# Mutating a nanobody against an HMA domain-containing protein

The starting design is a 124-residue nanobody (VHH) that sets its CDR2, CDR3 and part of its framework against the helices and neighbouring loops of an HMA domain-containing protein from Chitinophagaceae. Nothing here is measured in a laboratory: every structure and outcome is a computed prediction.

Target sequence: MHILVFKTNLEDMGLVHHAGRLLNPMSGIHRWNVDLHDNDNILRIEADLLVSPRQVEHLLQSAGFECEELAD

Starting nanobody: EVQLLESGGGEVQPGGSLRLSCAASGFTSSIIAMSWYRQAPGKQREWVSTIWDDGGTRYAESVKGRFTISRDNAKNTLYLQMSSLRAEDTAVYYCATISRGYSSENPGSLYLYWGQGTLVTVKP

Predicted starting complex, target first:
Amino acid sequence: MHILVFKTNLEDMGLVHHAGRLLNPMSGIHRWNVDLHDNDNILRIEADLLVSPRQVEHLLQSAGFECEELAD
Amino acid sequence: EVQLLESGGGEVQPGGSLRLSCAASGFTSSIIAMSWYRQAPGKQREWVSTIWDDGGTRYAESVKGRFTISRDNAKNTLYLQMSSLRAEDTAVYYCATISRGYSSENPGSLYLYWGQGTLVTVKP
């Protein structure tokens, strides 16, 4: 299990709801949350090691969300 | 077999209007979201708009107020009404869908499907 962290534009509950429609069925994701009060709307995901950050980025971007992995 | 067929592209003068359609067929489960993308020559494909199965919509800033996305769930057809067209809107427009996949390995996983595109040319 590892933690993936992304900068997003998920700035309100409506956007988080739609992003959740994409994340919830994704195999290997255990839990996720978004900080709505953070300037970067940080998305934190607990996932299996086989879930890559690129898979998450591509999925959210396919619906028009901004999503970019935060490196160290 | 999943198919996405775009139509409605063509030539139009600046300020003109066009309506694009995307007929979706071959899906065995609900389509969660449908999107329009576009790609101008020499540029990366860019997101234009998305409509969700609950009716929620989102638009790229460059098209807000000029484009309207809609879908007819009974026909599984996606539309893009384009108004006040500008030269920068010239591109191949692609339909995309997000639906639960038909896969023996991962039933219920989400899959992204793309159409072949329809060309919109806004004359100088």
């Amino acid at each position: 299990m590892h933690i993936l962290v992304f900068k997003t534009n998920l700035e309100d509950m409506g956007l988080v709801h739609h992003a959740g429609r994409l994340l919830n069925p994704m195999s290997g994701i255990h839990r996720w949350n978004v900080d709505l009060h953070d300037n970067d709307n940080i998305l934190r995901i607990e996932a299996d090691l086989l879930v890559s950050p690129r898979q998450v980025e591509h999925l959210l971007q396919s619906a028009g969300f901004e999503c970019e992995e935060l490196a160290d | 077999e999943v198919q996405l067929l775009e139509s409605g592209g063509g030539e139009v003068q600046p300020g003109g209007s066009l309506r694009l359609s995307c007929a979706a067929s071959g899906f065995t489960s609900s389509i969660i979201a449908m999107s329009w993308y576009r790609q101008a020559p020499g540029k990366q494909r860019e997101w234009v708009s998305t409509i969700w199965d609950d009716g929620g919509t989102r638009y790229a800033e460059s098209v807000k107020g000029r484009f309207t996305i809609s879908r007819d769930n009974a026909k599984n057809t996606l539309y893009l009404q384009m108004s006040s067209l500008r030269a920068e809107d010239t591109a191949v427009y692609y339909c995309a869908t997000i639906s639960r996949g038909y896969s023996s390995e991962n039933p219920g996983s989400l899959y992204l499907y793309w159409g072949q595109g329809t060309l919109v040319t806004v004359k100088p």

Numbering is sequential along each chain and follows no antibody scheme. Target residues are always marked as such; all others belong to the nanobody.

In CDR2, W52 lies against target H18, L22, A63 and F65. D53 forms a salt bridge with target R21, and D54 hydrogen-bonds to target H18. Framework Y37 joins T50 and R58 in hydrogen-bonding to the target backbone from Q61 to G64, while framework W47 covers target A63 and G64. In CDR3, I98, L110 and L112 together cover target L22, P25 and S62, and R100 sits near the like-charged target R21.

Each variant is built from and compared with the baseline, the best design so far.

## 1. S35Y+W52F+S103G+S109G

Under S35Y+W52F+S103G+S109G, predicted binding is better. In CDR1, S35 hardly reaches target S62 and A63, whereas Y35 rests against both and hydrogen-bonds to the former. F52 keeps the tryptophan's partners and adds target R21. The CDR3 glycines make little or no contact. Elsewhere, I32 meets target P25, and D54 switches its hydrogen bond from target H18 to H17. No single mutation can take the credit here, and all four enter the baseline.

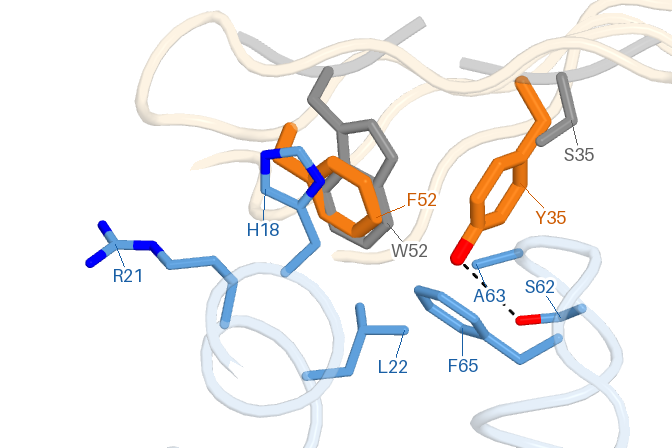
W52F and S35Y beside target H18, R21, L22, S62, A63 and F65, with old side chains gray, new ones orange and target residues blue. Throughout, dashed lines are the polar contacts of just the one model drawn; the text goes by what most predictions agree on, which may be fewer bonds.

## 2. D53T+G56D

According to the model, D53T+G56D likely diminishes binding greatly, and no reliable complex emerges. Threonine cannot keep D53's salt bridge with target R21, and aspartate adds bulk and charge where G56 only grazes target H18. Either CDR2 mutation could be responsible, and neither is kept.

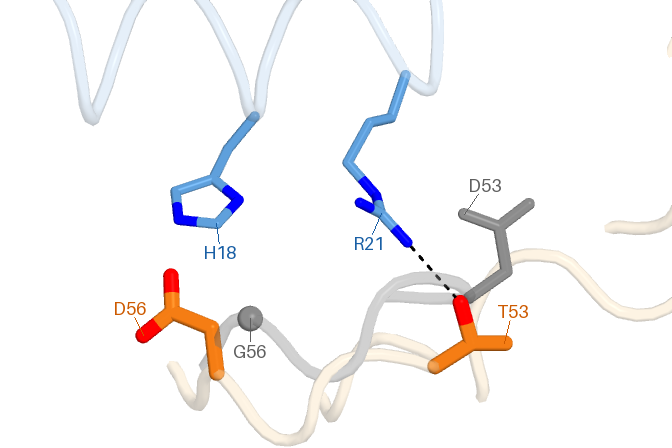
G56D and D53T near target H18 and R21.

## 3. I32L+F52N+D54W+G108F

The modelled interaction of I32L+F52N+D54W+G108F loses much strength against the baseline, and its geometry becomes uncertain. Asparagine removes F52's ring from a largely nonpolar patch, and tryptophan replaces the carboxylate bonded to target H17. I32 and G108, both near target P25, also change, so the causes cannot be separated. The baseline stands.

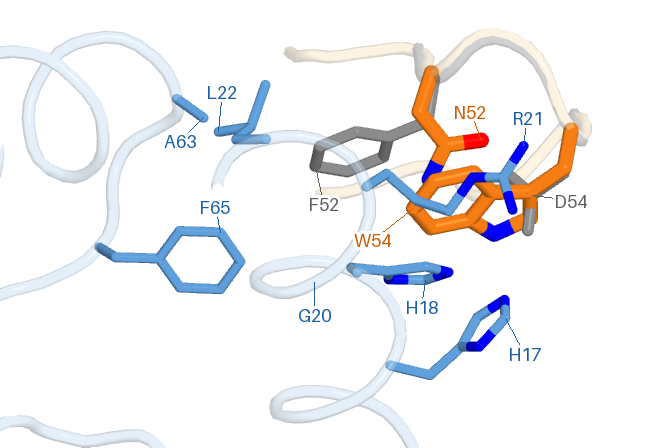
F52N and D54W, overlaid on the earlier pose, with target residues including H17, R21, L22 and F65.

## 4. G109L

The G109L variant is predicted to bind far less tightly than the baseline. G109, in CDR3, only brushes target S27, and the leucine variant cannot be placed reliably. Since the starting serine also allows a complex, the loop may simply lack room for a larger side chain. Glycine stays.

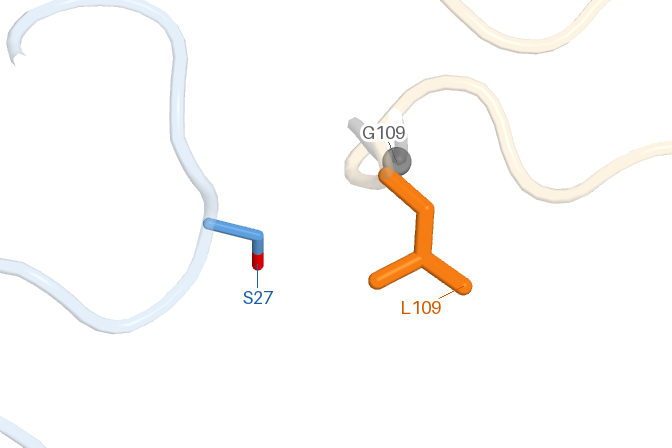
G109L beside target S27.

## 5. R58F

The R58F mutant should bind far less avidly than the baseline. R58 hydrogen-bonds to the backbone of target A63 and G64 and leans on target F65. A phenyl ring cannot donate those bonds, which plausibly explains why the model finds no convincing arrangement. Arginine is retained.

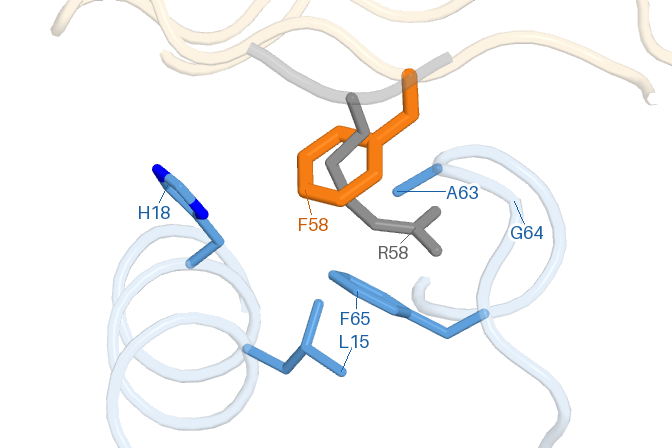
R58F with target L15, H18, A63, G64 and F65.

## 6. F52Y

Under F52Y, computed binding is far worse. F52 sits among target H18, R21, L22, A63 and F65, and tyrosine adds only a hydroxyl. That group may lack space or a hydrogen-bond partner, although the predicted complex is too uncertain to show this. The mutation is dropped.

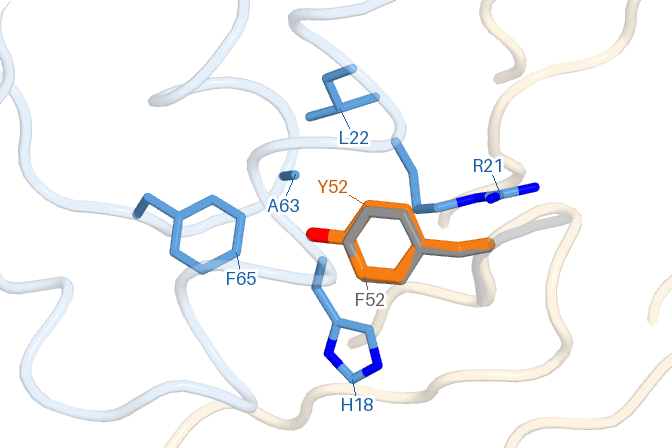
F52Y, overlaid on the earlier pose, among target H18, R21, L22, A63 and F65.

## 7. T50V+F52Y

From what the model says, T50V+F52Y likely weakens binding severely, leaving no dependable structure. Valine resembles T50 in shape but lacks the hydroxyl for bonding to the backbone of target A63. Because F52Y is already damaging alone, the cost of T50V remains unknown. Neither is adopted.

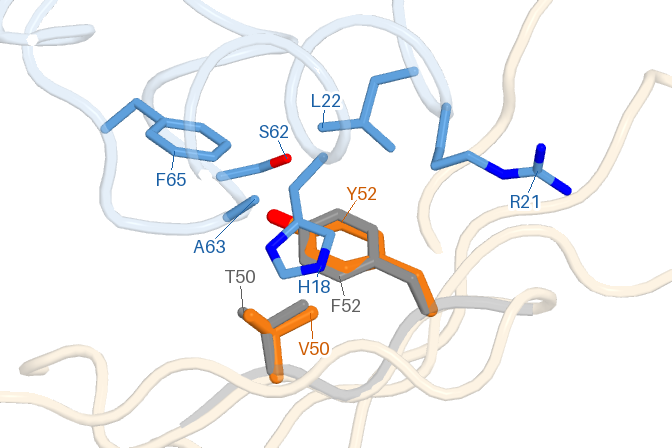
F52Y and T50V, overlaid on the earlier pose, with target residues including L22, S62, A63 and F65.

## 8. D54S+G108L

The predicted interaction of D54S+G108L falls far below the baseline's strength, with no trustworthy placement. Serine removes the negative charge beside target H17 and R21. Leucine may crowd CDR3 where G108 skims target P25, M26 and S27. Either could matter, and the baseline is unchanged.

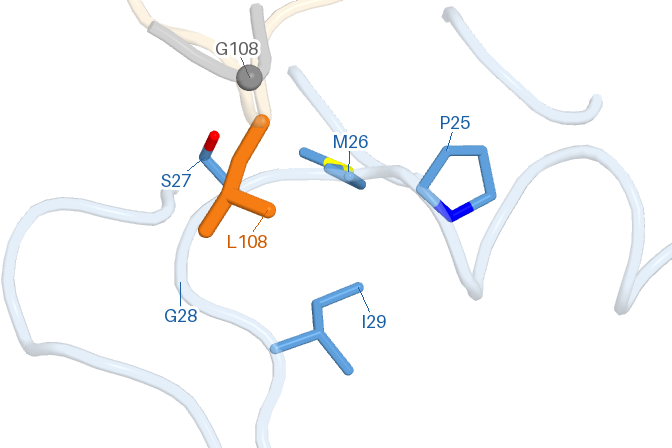
G108L, overlaid on the earlier pose, along target P25 through I29.

## 9. I98M

The I98M variant is expected to bind more tightly than the baseline. In the baseline, I98 of CDR3 makes only glancing contact with target L59 and S62, whereas M98 settles against target L59. The longer, unbranched side chain probably reaches this hydrophobic helix residue more easily. I98M joins the baseline.

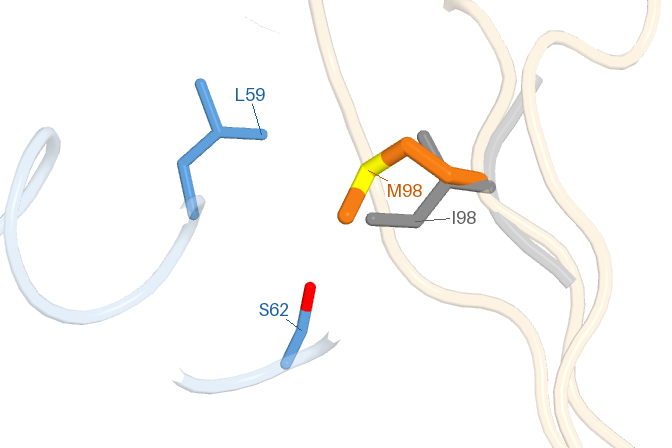
I98M beside target L59 and S62.

## 10. I32W+D53S+R58Y+R100D

The I32W+D53S+R58Y+R100D mutant should bind much less avidly, and the model cannot settle on a complex. It enlarges I32 beside target P25, removes the charge paired with target R21 and replaces the backbone-binding R58. It also reverses the charge of R100, which in the baseline hydrogen-bonds to target S27 and the backbone of target P25. The loss cannot be apportioned, and all four are discarded.

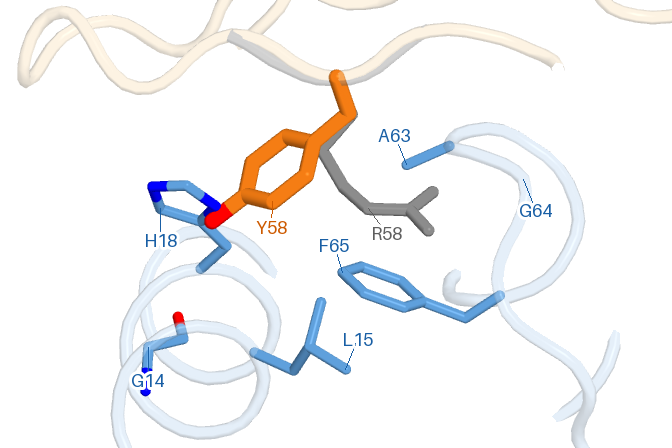
R58Y, overlaid on the earlier pose, with target residues including L15, H18, G64 and F65.

## 11. Y35L

Under Y35L, predicted binding is worse. Leucine still touches target A63 but gives up tyrosine's hydrogen bond and packing with target S62. M98 gains contact with target L22 and S62, while I32 loses target P25 and F52 loses target R21. Nonpolar bulk alone seems a poor substitute for a ring with a hydroxyl, and Y35 stays.

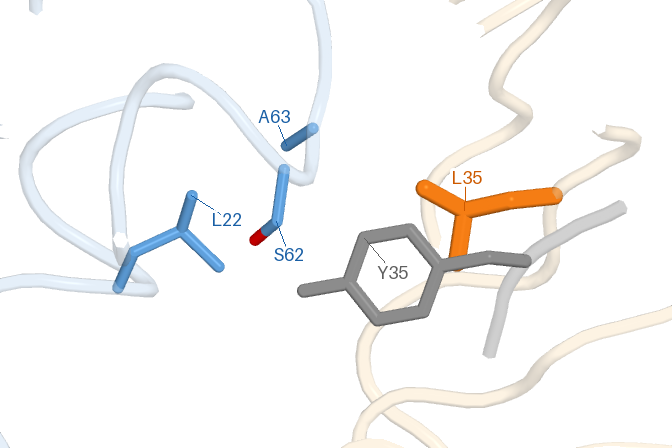
Y35L near target L22, S62 and A63.

## 12. Y35S+R58F+M98L+Y102D

By the model's account, Y35S+R58F+M98L+Y102D likely reduces binding sharply. S35 loses the hydrogen bond to target S62, and F58 trades arginine's backbone bonds for contact with target L15 and H18. L98 meets target L22 instead of L59, while position 102 has no lasting contact either way. R58F, harmful alone, could suffice to explain the loss. None is carried forward.

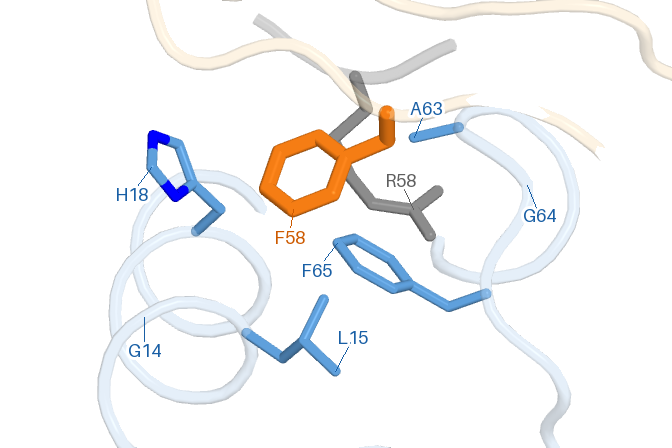
R58F with target G14, L15, H18, A63, G64 and F65.

## 13. G101D

The computed interaction of G101D keeps roughly the baseline's strength. Neither glycine nor aspartate at this CDR3 position consistently touches the target, which fits the neutral result. The baseline keeps G101.

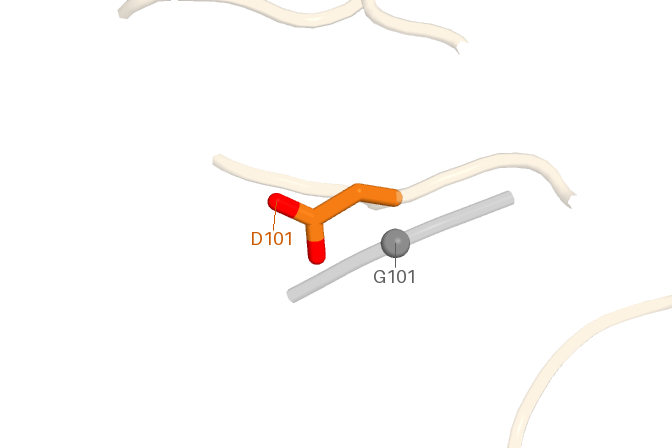
G101D, with no target residue close enough to draw.

## 14. R58H

The R58H variant is predicted to bind much less tightly than the baseline. The nanobody shifts, and H58 lies against target H17 instead of bonding to target A63 and G64. F52 also loses target A63. Histidine is probably too short to reproduce arginine's backbone bonds, and R58 remains.

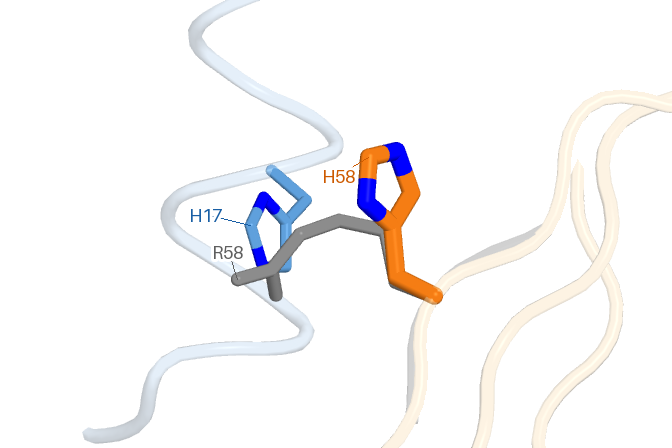
R58H beside target H17, with the old binder overlaid on the new pose.

## 15. T28I+G101D

The T28I+G101D mutant should bind more avidly than the baseline. Neither position 28, in CDR1, nor position 101 holds a target contact before or after, and R100 loses its hydrogen bond to target S27, so the contacts do not explain the gain. G101D alone is neutral, which points to T28I or the combination. Both enter the baseline.

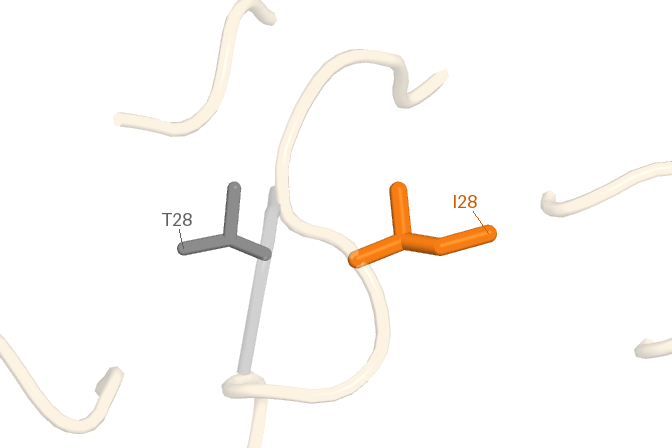
T28I, with the old binder overlaid on the new pose and no target residue near enough to draw.

## 16. F52V

Under F52V, modelled binding is far worse, and no well-defined complex results. Valine is hydrophobic but probably too small to span the patch around target L22, A63 and F65 as phenylalanine does. F52 stays.

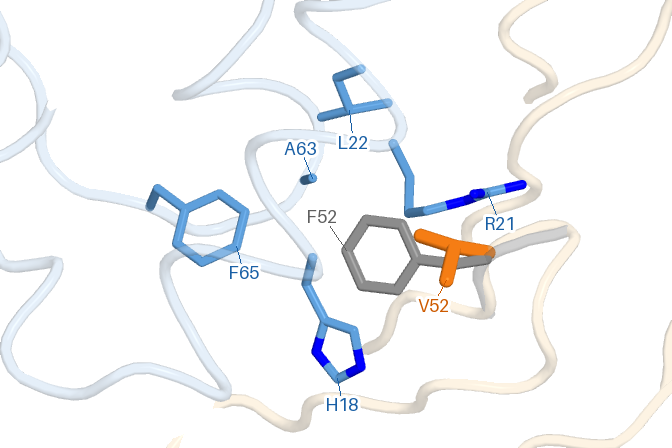
F52V, overlaid on the earlier pose, among target H18, R21, L22, A63 and F65.

## 17. F52W

The model suggests that F52W, a return to the starting residue, likely diminishes binding greatly. Tryptophan keeps phenylalanine's partners except target R21. Around it, D54 swings back from target H17 to H18, I32 loses target P25, and R58 loses its bond to target A63. The larger ring apparently disturbs its neighbours, which supports a role for W52F in the first variant's gain. The baseline holds.

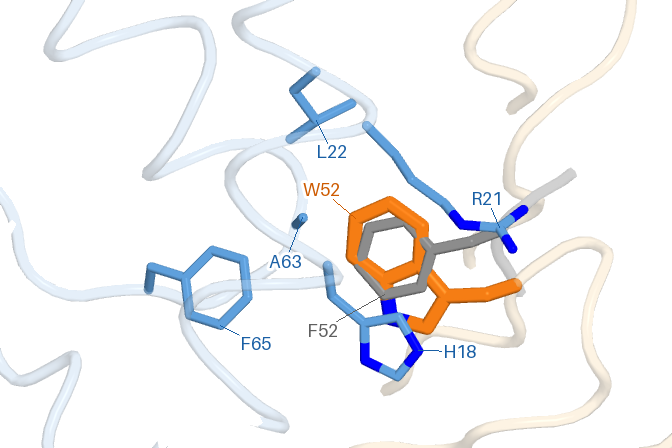
F52W among target H18, R21, L22, A63 and F65.

## 18. A33L+Y35S

The predicted interaction of A33L+Y35S is much weaker than the baseline's, with no credible binding geometry. In CDR1, leucine adds bulk where A33 just reaches target L22, and serine removes the tyrosine that engages target S62 and A63. Crowding, lost contact or both may be involved. Neither mutation is kept.

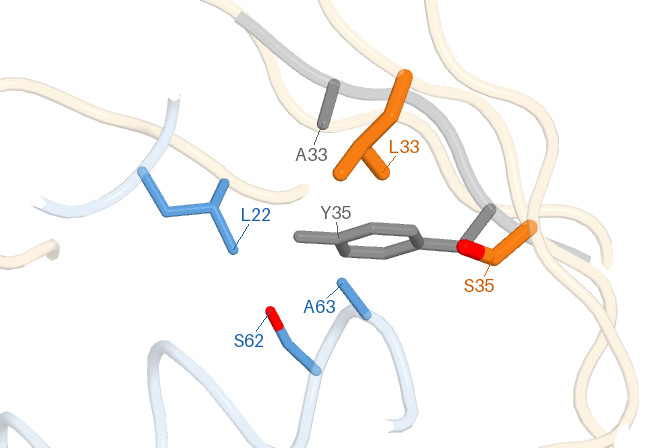
Y35S and A33L near target L22, S62 and A63.

## 19. D54S

The D54S variant is expected to bind far less tightly than the baseline, and its placement is unresolved. D54 hydrogen-bonds to target H17 and lies against target R21, and the shorter, neutral serine presumably suits this basic patch poorly. D54S alone could therefore account for the loss in variant 8, leaving the effect of G108L unknown. D54 is retained.

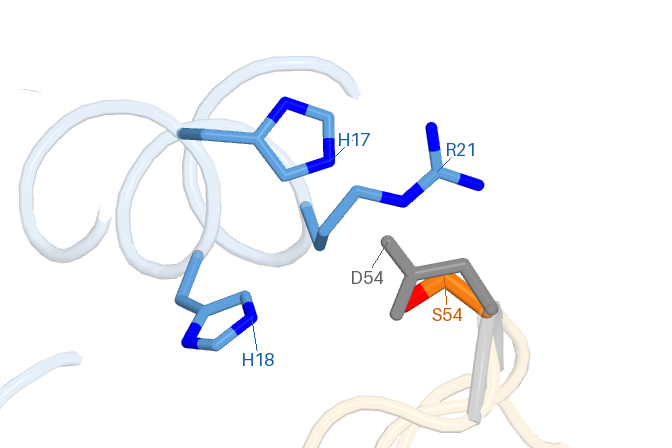
D54S, overlaid on the earlier pose, near target H17, H18 and R21.

## The final design

The overall best is variant 15, which carries T28I+S35Y+W52F+I98M+G101D+S103G+S109G. Its predicted binding is far better than the starting design's, although the model is only moderately confident of the interface.

Final nanobody: EVQLLESGGGEVQPGGSLRLSCAASGFISSIIAMYWYRQAPGKQREWVSTIFDDGGTRYAESVKGRFTISRDNAKNTLYLQMSSLRAEDTAVYYCATMSRDYGSENPGGLYLYWGQGTLVTVKP

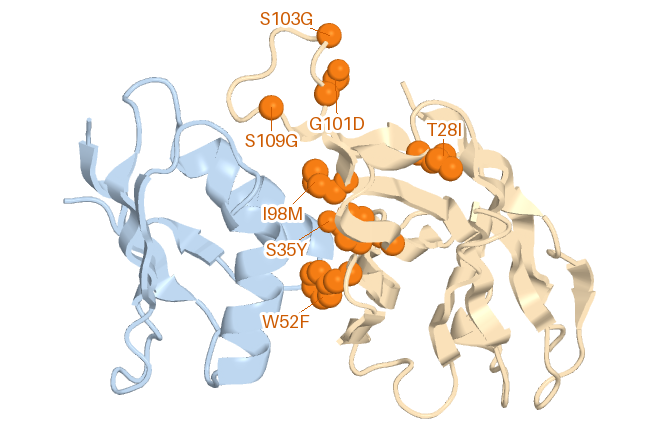
The final complex, with the target pale blue, the nanobody pale orange and side chains that differ from the start as orange spheres.

## What this target wants from a binder

The predictions favor a closely fitted CDR2. Position 52 does best as phenylalanine, against target H18, R21, L22, A63 and F65. Position 58 calls for arginine, which joins T50 and Y37 in hydrogen-bonding to the target backbone from S62 to G64. Aspartate suits position 54, beside target H17 and R21, and probably position 53 too, although D53 is never mutated alone.

Around this core, the predictions favor tyrosine at 35 to engage target S62 and A63, and methionine at 98 to reach target L59. CDR3 also lies close to the target: P107 hydrogen-bonds to target Q55, G108 pairs backbones with target S27, and L110 touches target M26 and L59.

The changes to avoid, on these predictions, are a smaller, larger or hydroxylated side chain at 52, a ring in place of R58, loss of the carboxylate at 54 or the tyrosine at 35, and a bulky residue at 109.